# Substitutions in a minibinder against an Enterococcus mundtii TerB family protein

The surface covered by the binder is largely helical, with hydrophobic side chains lying among charged and polar ones. It belongs to a TerB family tellurite resistance protein from Enterococcus mundtii, which the 71-residue minibinder meets mainly through two helices. All structures and binding effects described here are computed predictions, not experimental measurements.

Target sequence: MKIETNSRKSITLDLTFFLLLTGITISNAITHDKKAYGKLFEEVSNPRNKADLTLFVQNMYQLIIDGQTKVIEELQIAKAKLDNAINNLKQLDLKDKDMVEVLFVLIQGHLYNEVNEYITDIELRKHLNISYPKLKQINQYLIAKKLIVQIKKKPSIHILSSEFQERLESFS

Starting binder sequence: MSSVYFIDRQFKKLMRLLRLYKDNPEAKEIVKSILEAFLAAAKELFPDDADKIDELIKEYNEVVAEIDDDD

Predicted structure:
């Protein structure tokens, strides 16, 4: 088997580790290909296949190629989303520095959001060093501009409005 | 006033992504462009934090020099 030459690891472990390393995040790569990866292990472990390592290597190789192509596509999209988000933030021409900071953080959360990972108003105030009355004024202004919405009151959490999210996702 | 906590947190995530793809030239260059756009925007939008953002830019440049030396 040509793939085994000079390897310090089993070919199965090396390919699994390599697949995990080629995803944008480990969770994204595993989630996307998890069904295919699980099926591959079933086929190799099946006694009826007589432990055909050639089939395993061929399917792992294709899985790695598909995973790397997906990574490039997702990175290109992430770059385009970032560029569009930066442009939209600048076009708003907000004069209040604290307001720019709050909106920047909420935009970053939208672009890179892990499922159900929200930033509370308490966390914003703590880390941006913004007073409660000031953040309340910022939130009221951004809600009036239809840029954010409150999704929870205890704890208080704001996210981008659906309309603003659509603007950030709509790029040429 | 400082937004550096959230900028540093996102920077560290992107730097982990850069190191993850150091051996994939096409992915590595896209992650570099993401990091450069993120840092440039942060510096333009938050000039009062420029010294701290310049420290992140310096760290970025050092890592890029390191991973590109292996080419």
């Amino acid at each position: 088997m040509k793939i085994e030459t000079n390897s310090r690891k089993s070919i199965t472990l090396d390919l699994t580790f390599f697949l995990l390393l080629t995803g944008i995040t480990i969770s994204n790569a595993i989630t996307h290909d998890k069904k295919a990866y699980g099926k591959l292990f079933e086929e190799v472990s099946n006694p009826r296949n007589k432990a055909d390592l050639t089939l395993f290597v061929q399917n792992m190789y294709q899985l790695i190629i598909d995973g790397q192509t997906k990574v490039i596509e997702e990175l290109q999209i992430a770059k385009a989303k970032l560029d569009n988000a930066i442009n939209n933030l600048k076009q708003l021409d907000l004069k209040d520095k604290d307001m720019v900071e709050v909106l920047f953080v909420l935009i970053q959360g939208h672009l890179y959001n892990e499922v159900n990972e929200y930033i509370t108003d308490i966390e914003l105030r703590k880390h941006l060093n913004i007073s409660y009355p000031k953040l309340k004024q910022i939130n009221q202004y951004l809600i009036a501009k239809k840029l954010i919405v409150q999704i929870k009151k205890k704890p208080s959490i704001h996210i981008l409005s659906s309309e603003f999210q659509e603007r950030l996702e709509s790029f040429s | 006033m400082s937004s550096v906590y959230f900028i540093d947190r996102q920077f560290k995530k992107l730097m982990r992504l850069l190191r993850l793809y150091k051996d994939n030239p096409e992915a590595k260059e896209i992650v570099k462009s993401i990091l450069e756009a993120f840092l440039a925007a942060a510096k333009e939008l938050f000039p009062d934090d420029a010294d701290k953002i310049d420290e992140l830019i310096k760290e970025y440049n050092e890592v890029v020099a390191e991973i590109d030396d292996d080419d």

Each variant is compared with the parent sequence, the best design at that point. Substitutions always refer to the binder.

## F6M

Our model estimates that F6M greatly diminishes binding. In the binder's first helix, Phe6 lies against target Val105, Ile119, Leu124, His127 and Leu128, whereas methionine retains only Val105 and His127. A flexible chain probably fills this hydrophobic patch less well than a broad ring. The parent keeps Phe6.

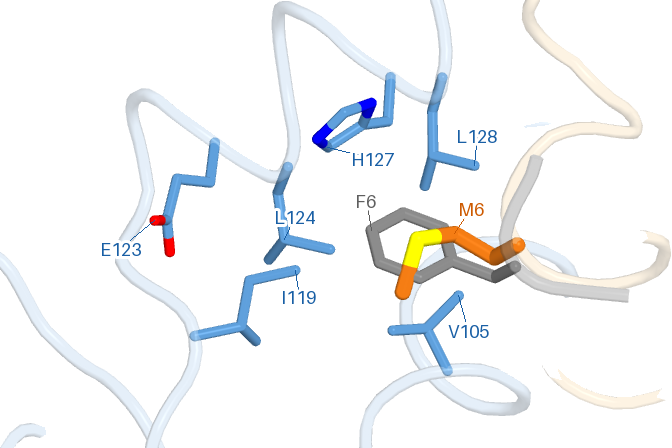
F6M beside target Val105, Ile119, Leu124, His127 and Leu128, with the old side chain gray, the new one orange and target residues blue. Throughout, dashed lines are the polar contacts of just the one model drawn; the text goes by what most predictions agree on, which may be fewer bonds.

## F6Y/A42N

What is modeled here is F6Y/A42N, and it appears to enhance binding. Tyr6 contacts target Val105 and Gly109, a smaller patch than phenylalanine covered. In the second helix, Asn42 donates or accepts a hydrogen bond with target Gln108, where alanine had no steady partner. The binder also shifts, and its Arg9 gains a salt bridge to target Glu117. Neither substitution can be credited alone, and both enter the parent sequence.

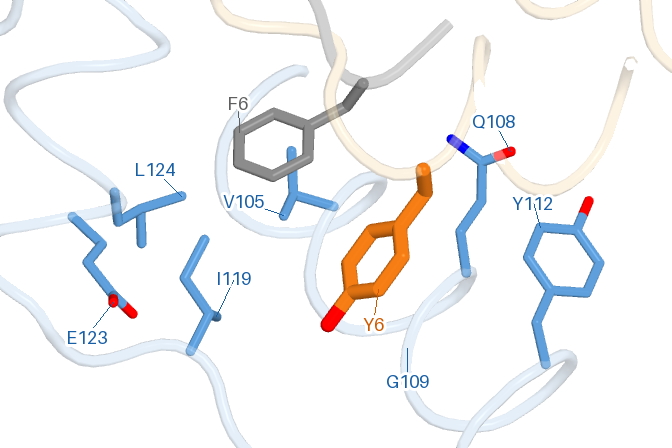
F6Y near target Val105, Gly109, Ile119 and Leu124.

## L45F

On this prediction, L45F makes binding stronger. Leu45, late in the second helix, touches target Leu89 and Phe104. Phenylalanine keeps both and adds Ile86, Lys90 and Val100, suggesting that the ring fills a largely hydrophobic pocket more completely. L45F is carried forward.

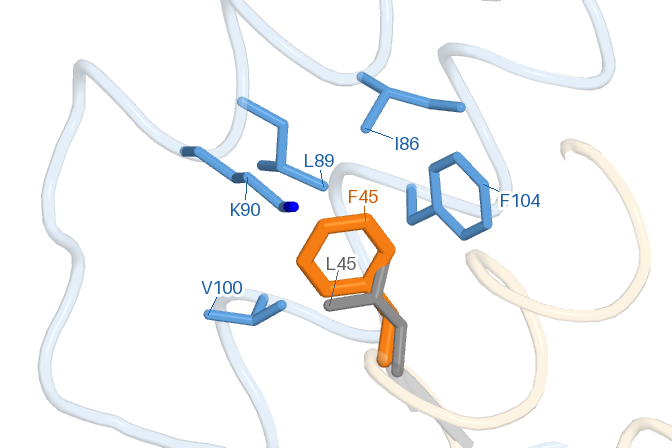
L45F among target Ile86, Leu89, Lys90, Val100 and Phe104.

## A37W

The model estimates that A37W sharply reduces binding. Ala37, in the second helix, only grazes target Lys79, Leu82, Asp83 and Ile86. Tryptophan rests against Leu82 and Ile86, but the binder shifts and its Arg9 loses a hydrogen bond to target Asn113. The indole may be too bulky for this gap, and the parent is retained.

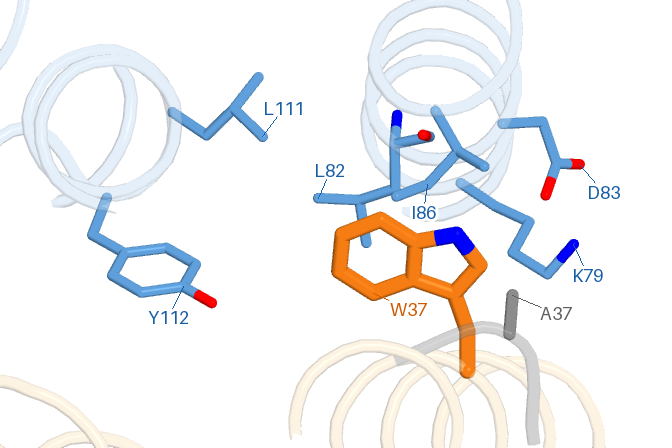
A37W beside target Lys79, Leu82, Asp83 and Ile86.

## M1Q/L17S

When M1Q/L17S is modeled, binding appears essentially unaffected. Glutamine gives up the contact between the binder's terminal Met1 and target His127, while binder Tyr5 gains one with that histidine. Position 17, in the first helix, has no steady partner as leucine or serine. Neither position seems central to the interface, and the parent stands.

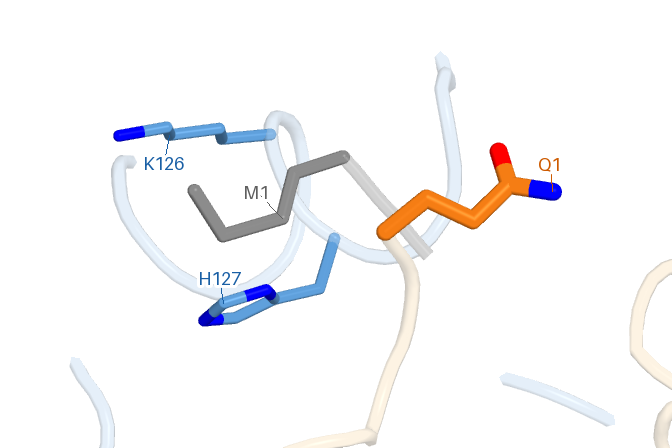
M1Q near target Lys126 and His127.

## A41F

By this prediction, A41F makes binding much weaker. Both alanine and phenylalanine at this second-helix position touch target Ile86, so the ring finds no new partner, and binder Arg9 loses its hydrogen bond to target Asn113. Crowding is plausible, although the contacts do not explain so large an effect. Ala41 stays.

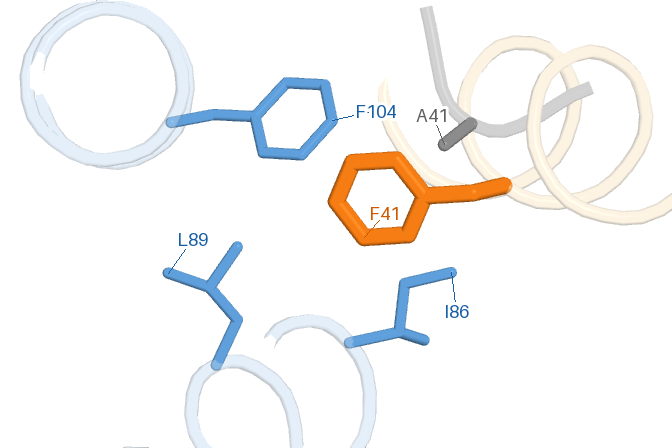
A41F beside target Ile86, Leu89 and Phe104.

## I34D/F45Y

Our model estimates that I34D/F45Y diminishes binding. Ile34, in the second helix, lies against target Lys79, whereas aspartate brings a charge against hydrophobic Leu75. Tyr45 keeps the pocket contacts of phenylalanine except Lys90, and binder Glu26 and Ile30 lose target Ile72. Either substitution could be unfavorable by adding polarity to a nonpolar surface, and neither is kept.

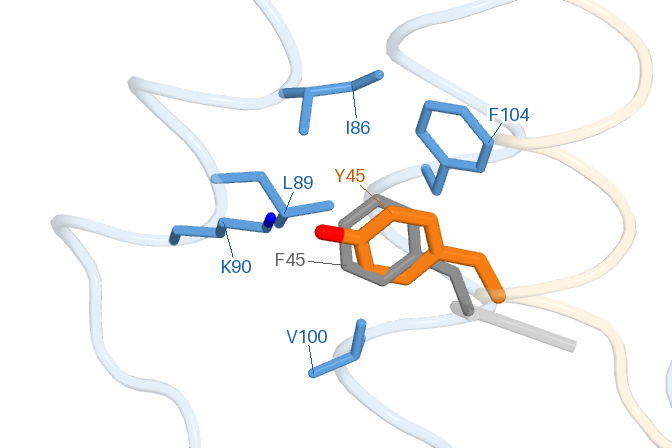
F45Y among target Ile86, Leu89, Lys90, Val100 and Phe104.

## F38Y/E44Q

The modeled F38Y/E44Q variant appears to bind about as well as the parent. In the second helix, Tyr38 preserves the contact of Phe38 with target Tyr112, adds Leu82 and hydrogen bonds to Gln108. Neutral Gln44 forfeits the salt bridge of Glu44 to target Lys90. Gain and loss may cancel, or both may be small. The parent is unchanged.

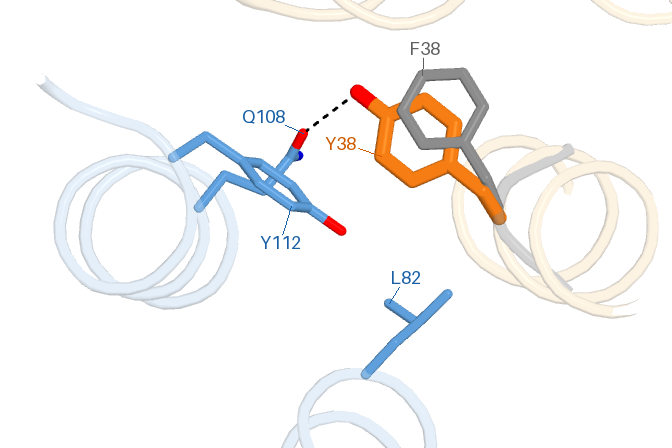
F38Y beside target Leu82, Gln108 and Tyr112.

## F38W

On this prediction, F38W leaves binding about the same. Tryptophan exchanges target Tyr112 for Leu82 and forms a hydrogen bond to Gln108. Position 38 thus seems to accept several aromatic side chains, with no evident reward for the extra hydrogen bond. Phe38 remains.

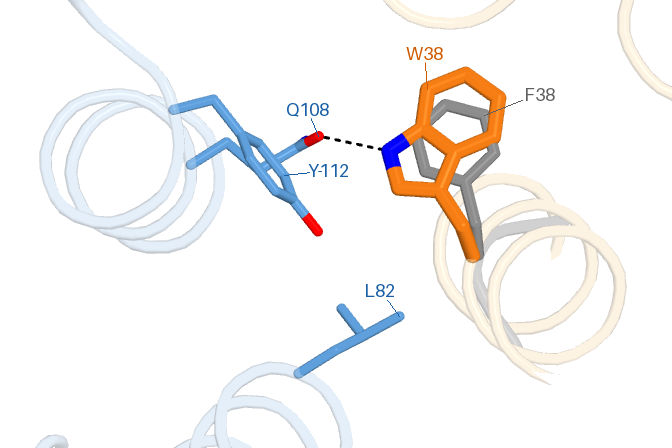
F38W beside target Leu82, Gln108 and Tyr112.

## S3A/Y6F

The model estimates that S3A/Y6F boosts binding. Position 3, in the first helix, only brushes target His127 and Leu128 as either residue. Tyr6 contacts target Ile119 in the current parent, whereas phenylalanine reaches Val105, Ile119, Glu123, Leu124, His127 and Leu128. Binder Tyr5 also gains a hydrogen bond to target Glu123. Removing the hydroxyl at position 6 plausibly lets the ring settle into the hydrophobic patch, though a contribution from Ala3 cannot be excluded. This variant becomes the parent sequence.

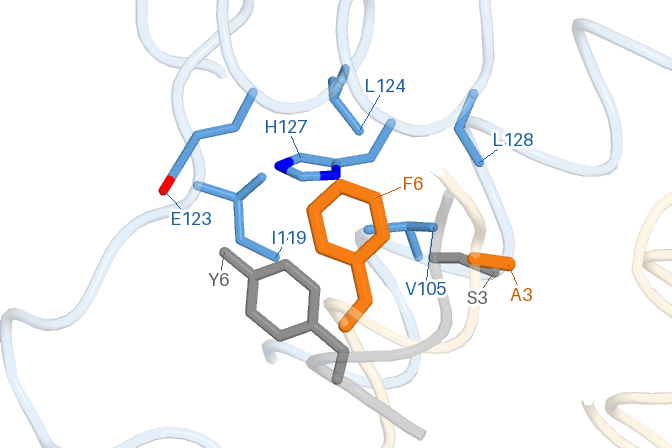
S3A/Y6F near target Val105, Ile119, Glu123, Leu124, His127 and Leu128.

## Q10L/S33D

What is modeled next is Q10L/S33D, and it appears to impair binding. Leu10, in the first helix, adds target Gln108 to the Tyr112 contact made by glutamine. Asp33, in the second, touches target Lys79 as serine did, without forming a salt bridge. Elsewhere, binder Tyr5 loses its hydrogen bond to Glu123, Phe38 loses Tyr112 and Phe46 loses Leu128. These losses may outweigh the gains, and the parent is kept.

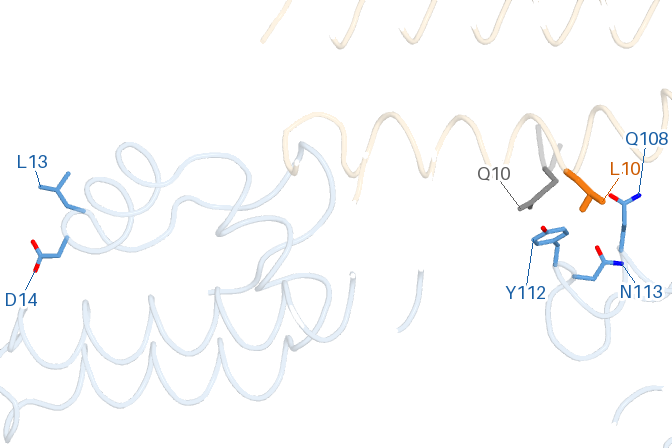
Q10L near target Gln108, Tyr112 and Asn113.

## I30F/F45L

By this prediction, I30F/F45L makes binding far weaker. The binder adopts a different pose. Position 30, in the second helix, moves from target Ile72 and Leu75 to Leu63 and Ile64, while position 45 leaves its pocket for Leu75, Gln76 and Lys79. Leu45 occupied that pocket in earlier designs, so the bulk of Phe30 may contribute to the displacement. Both substitutions are discarded.

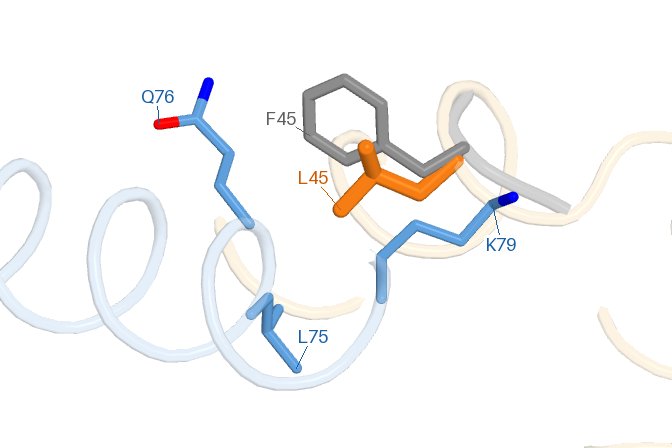
F45L near target Leu75, Gln76 and Lys79, with the old binder laid onto the new pose.

## N42A/F45N

Our model estimates that N42A/F45N lowers binding. Ala42 cannot form the hydrogen bond to target Gln108, and small, polar Asn45 is a poor chemical match for the pocket around Phe104. The pose again differs, with Ala42 skimming target Leu75 and Asn45 touching Gln76. Removing both interactions probably unseats the second helix, though their shares cannot be separated. The parent is retained.

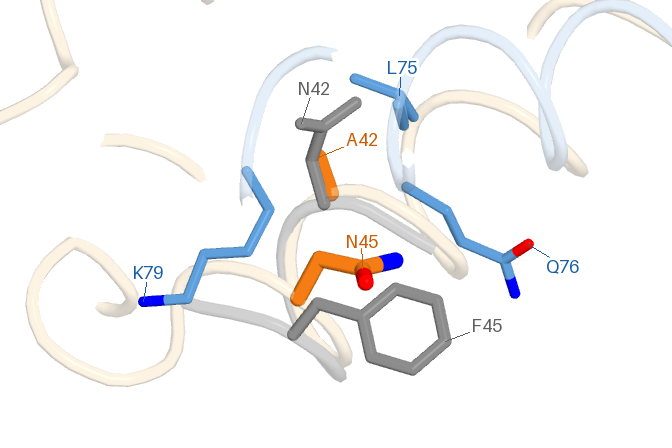
N42A/F45N near target Leu75, Gln76 and Lys79, with the old binder laid onto the new pose.

## R9K/L20K

With R9K/L20K modeled in the first helix, binding appears largely unaffected. Lys9 maintains the salt bridge to target Glu117, suggesting that either positive side chain serves. Lys20 gives up the contact of leucine with target Thr22 and only grazes Asn28, at little apparent cost. The parent stands.

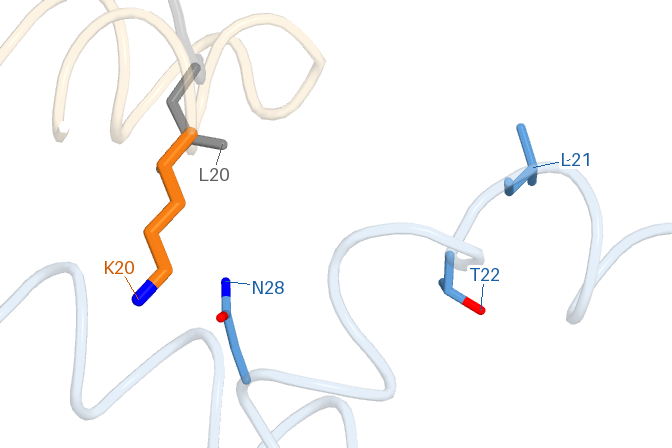
L20K near target Leu21, Thr22 and Asn28.

## S2D/I34V

On this prediction, S2D/I34V makes binding much weaker. Near the binder's amino terminus, Asp2 retains a backbone hydrogen bond to target His127, and the shorter Val34 still touches target Lys79. However, binder Met1 loses Lys126, and Tyr5 and Phe6 lose their interactions with Glu123. The added negative charge may disturb this acidic neighbor, or valine may fill its site less well, but the contacts do not settle the cause. Neither substitution is adopted.

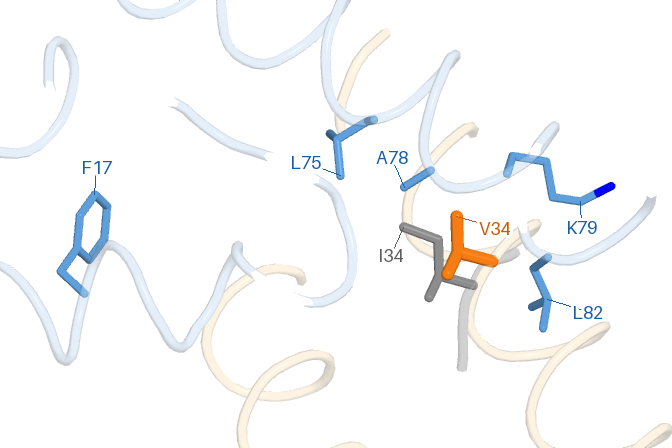
I34V among target Leu75, Ala78, Lys79 and Leu82.

## The resulting design

The best design overall is the S3A/Y6F variant. Because position 6 has returned to phenylalanine, it differs from the start by S3A/A42N/L45F. It is predicted to bind far better than the starting design, and its interface is modeled with confidence.

Final binder sequence: MSAVYFIDRQFKKLMRLLRLYKDNPEAKEIVKSILEAFLAANKEFFPDDADKIDELIKEYNEVVAEIDDDD

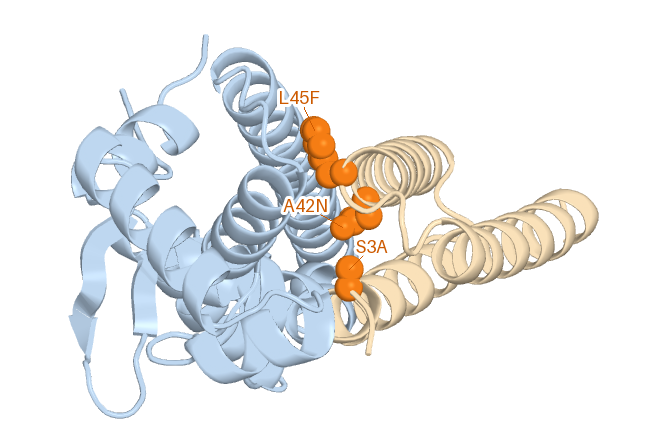
The final complex, with the target pale blue, the binder pale orange and side chains that differ from the start as orange spheres.

## What the target wants from a binder

The predictions favor two phenylalanine anchors: binder Phe6 against target Val105, Ile119, Leu124, His127 and Leu128, and binder Phe45 in the pocket formed by Ile86, Leu89, Lys90, Val100 and Phe104. Single substitutions support phenylalanine over methionine at the first and over leucine at the second.

Around these anchors, the favored design pairs binder Asn42 with target Gln108, Tyr5 with Glu123 and a positive residue at position 9 with Glu117. Binder Ile30 and Ile34 supply aliphatic contact along the target helix bearing Ile72, Leu75 and Lys79. These supporting positions were never varied alone, so their individual value is less certain. Position 38 accepts phenylalanine, tyrosine or tryptophan, and positions 1, 17 and 20 appear tolerant.

The predictions argue most clearly against large aromatic residues at positions 37 and 41, where alanine is favored. Paired substitutions also advise caution with bulk at 30, shorter or charged residues at 34, polarity at 45 and negative charge at 2 or 33. On this surface, a larger side chain is predicted to help where it fills a hydrophobic pocket while leaving the rest of the interface largely in place.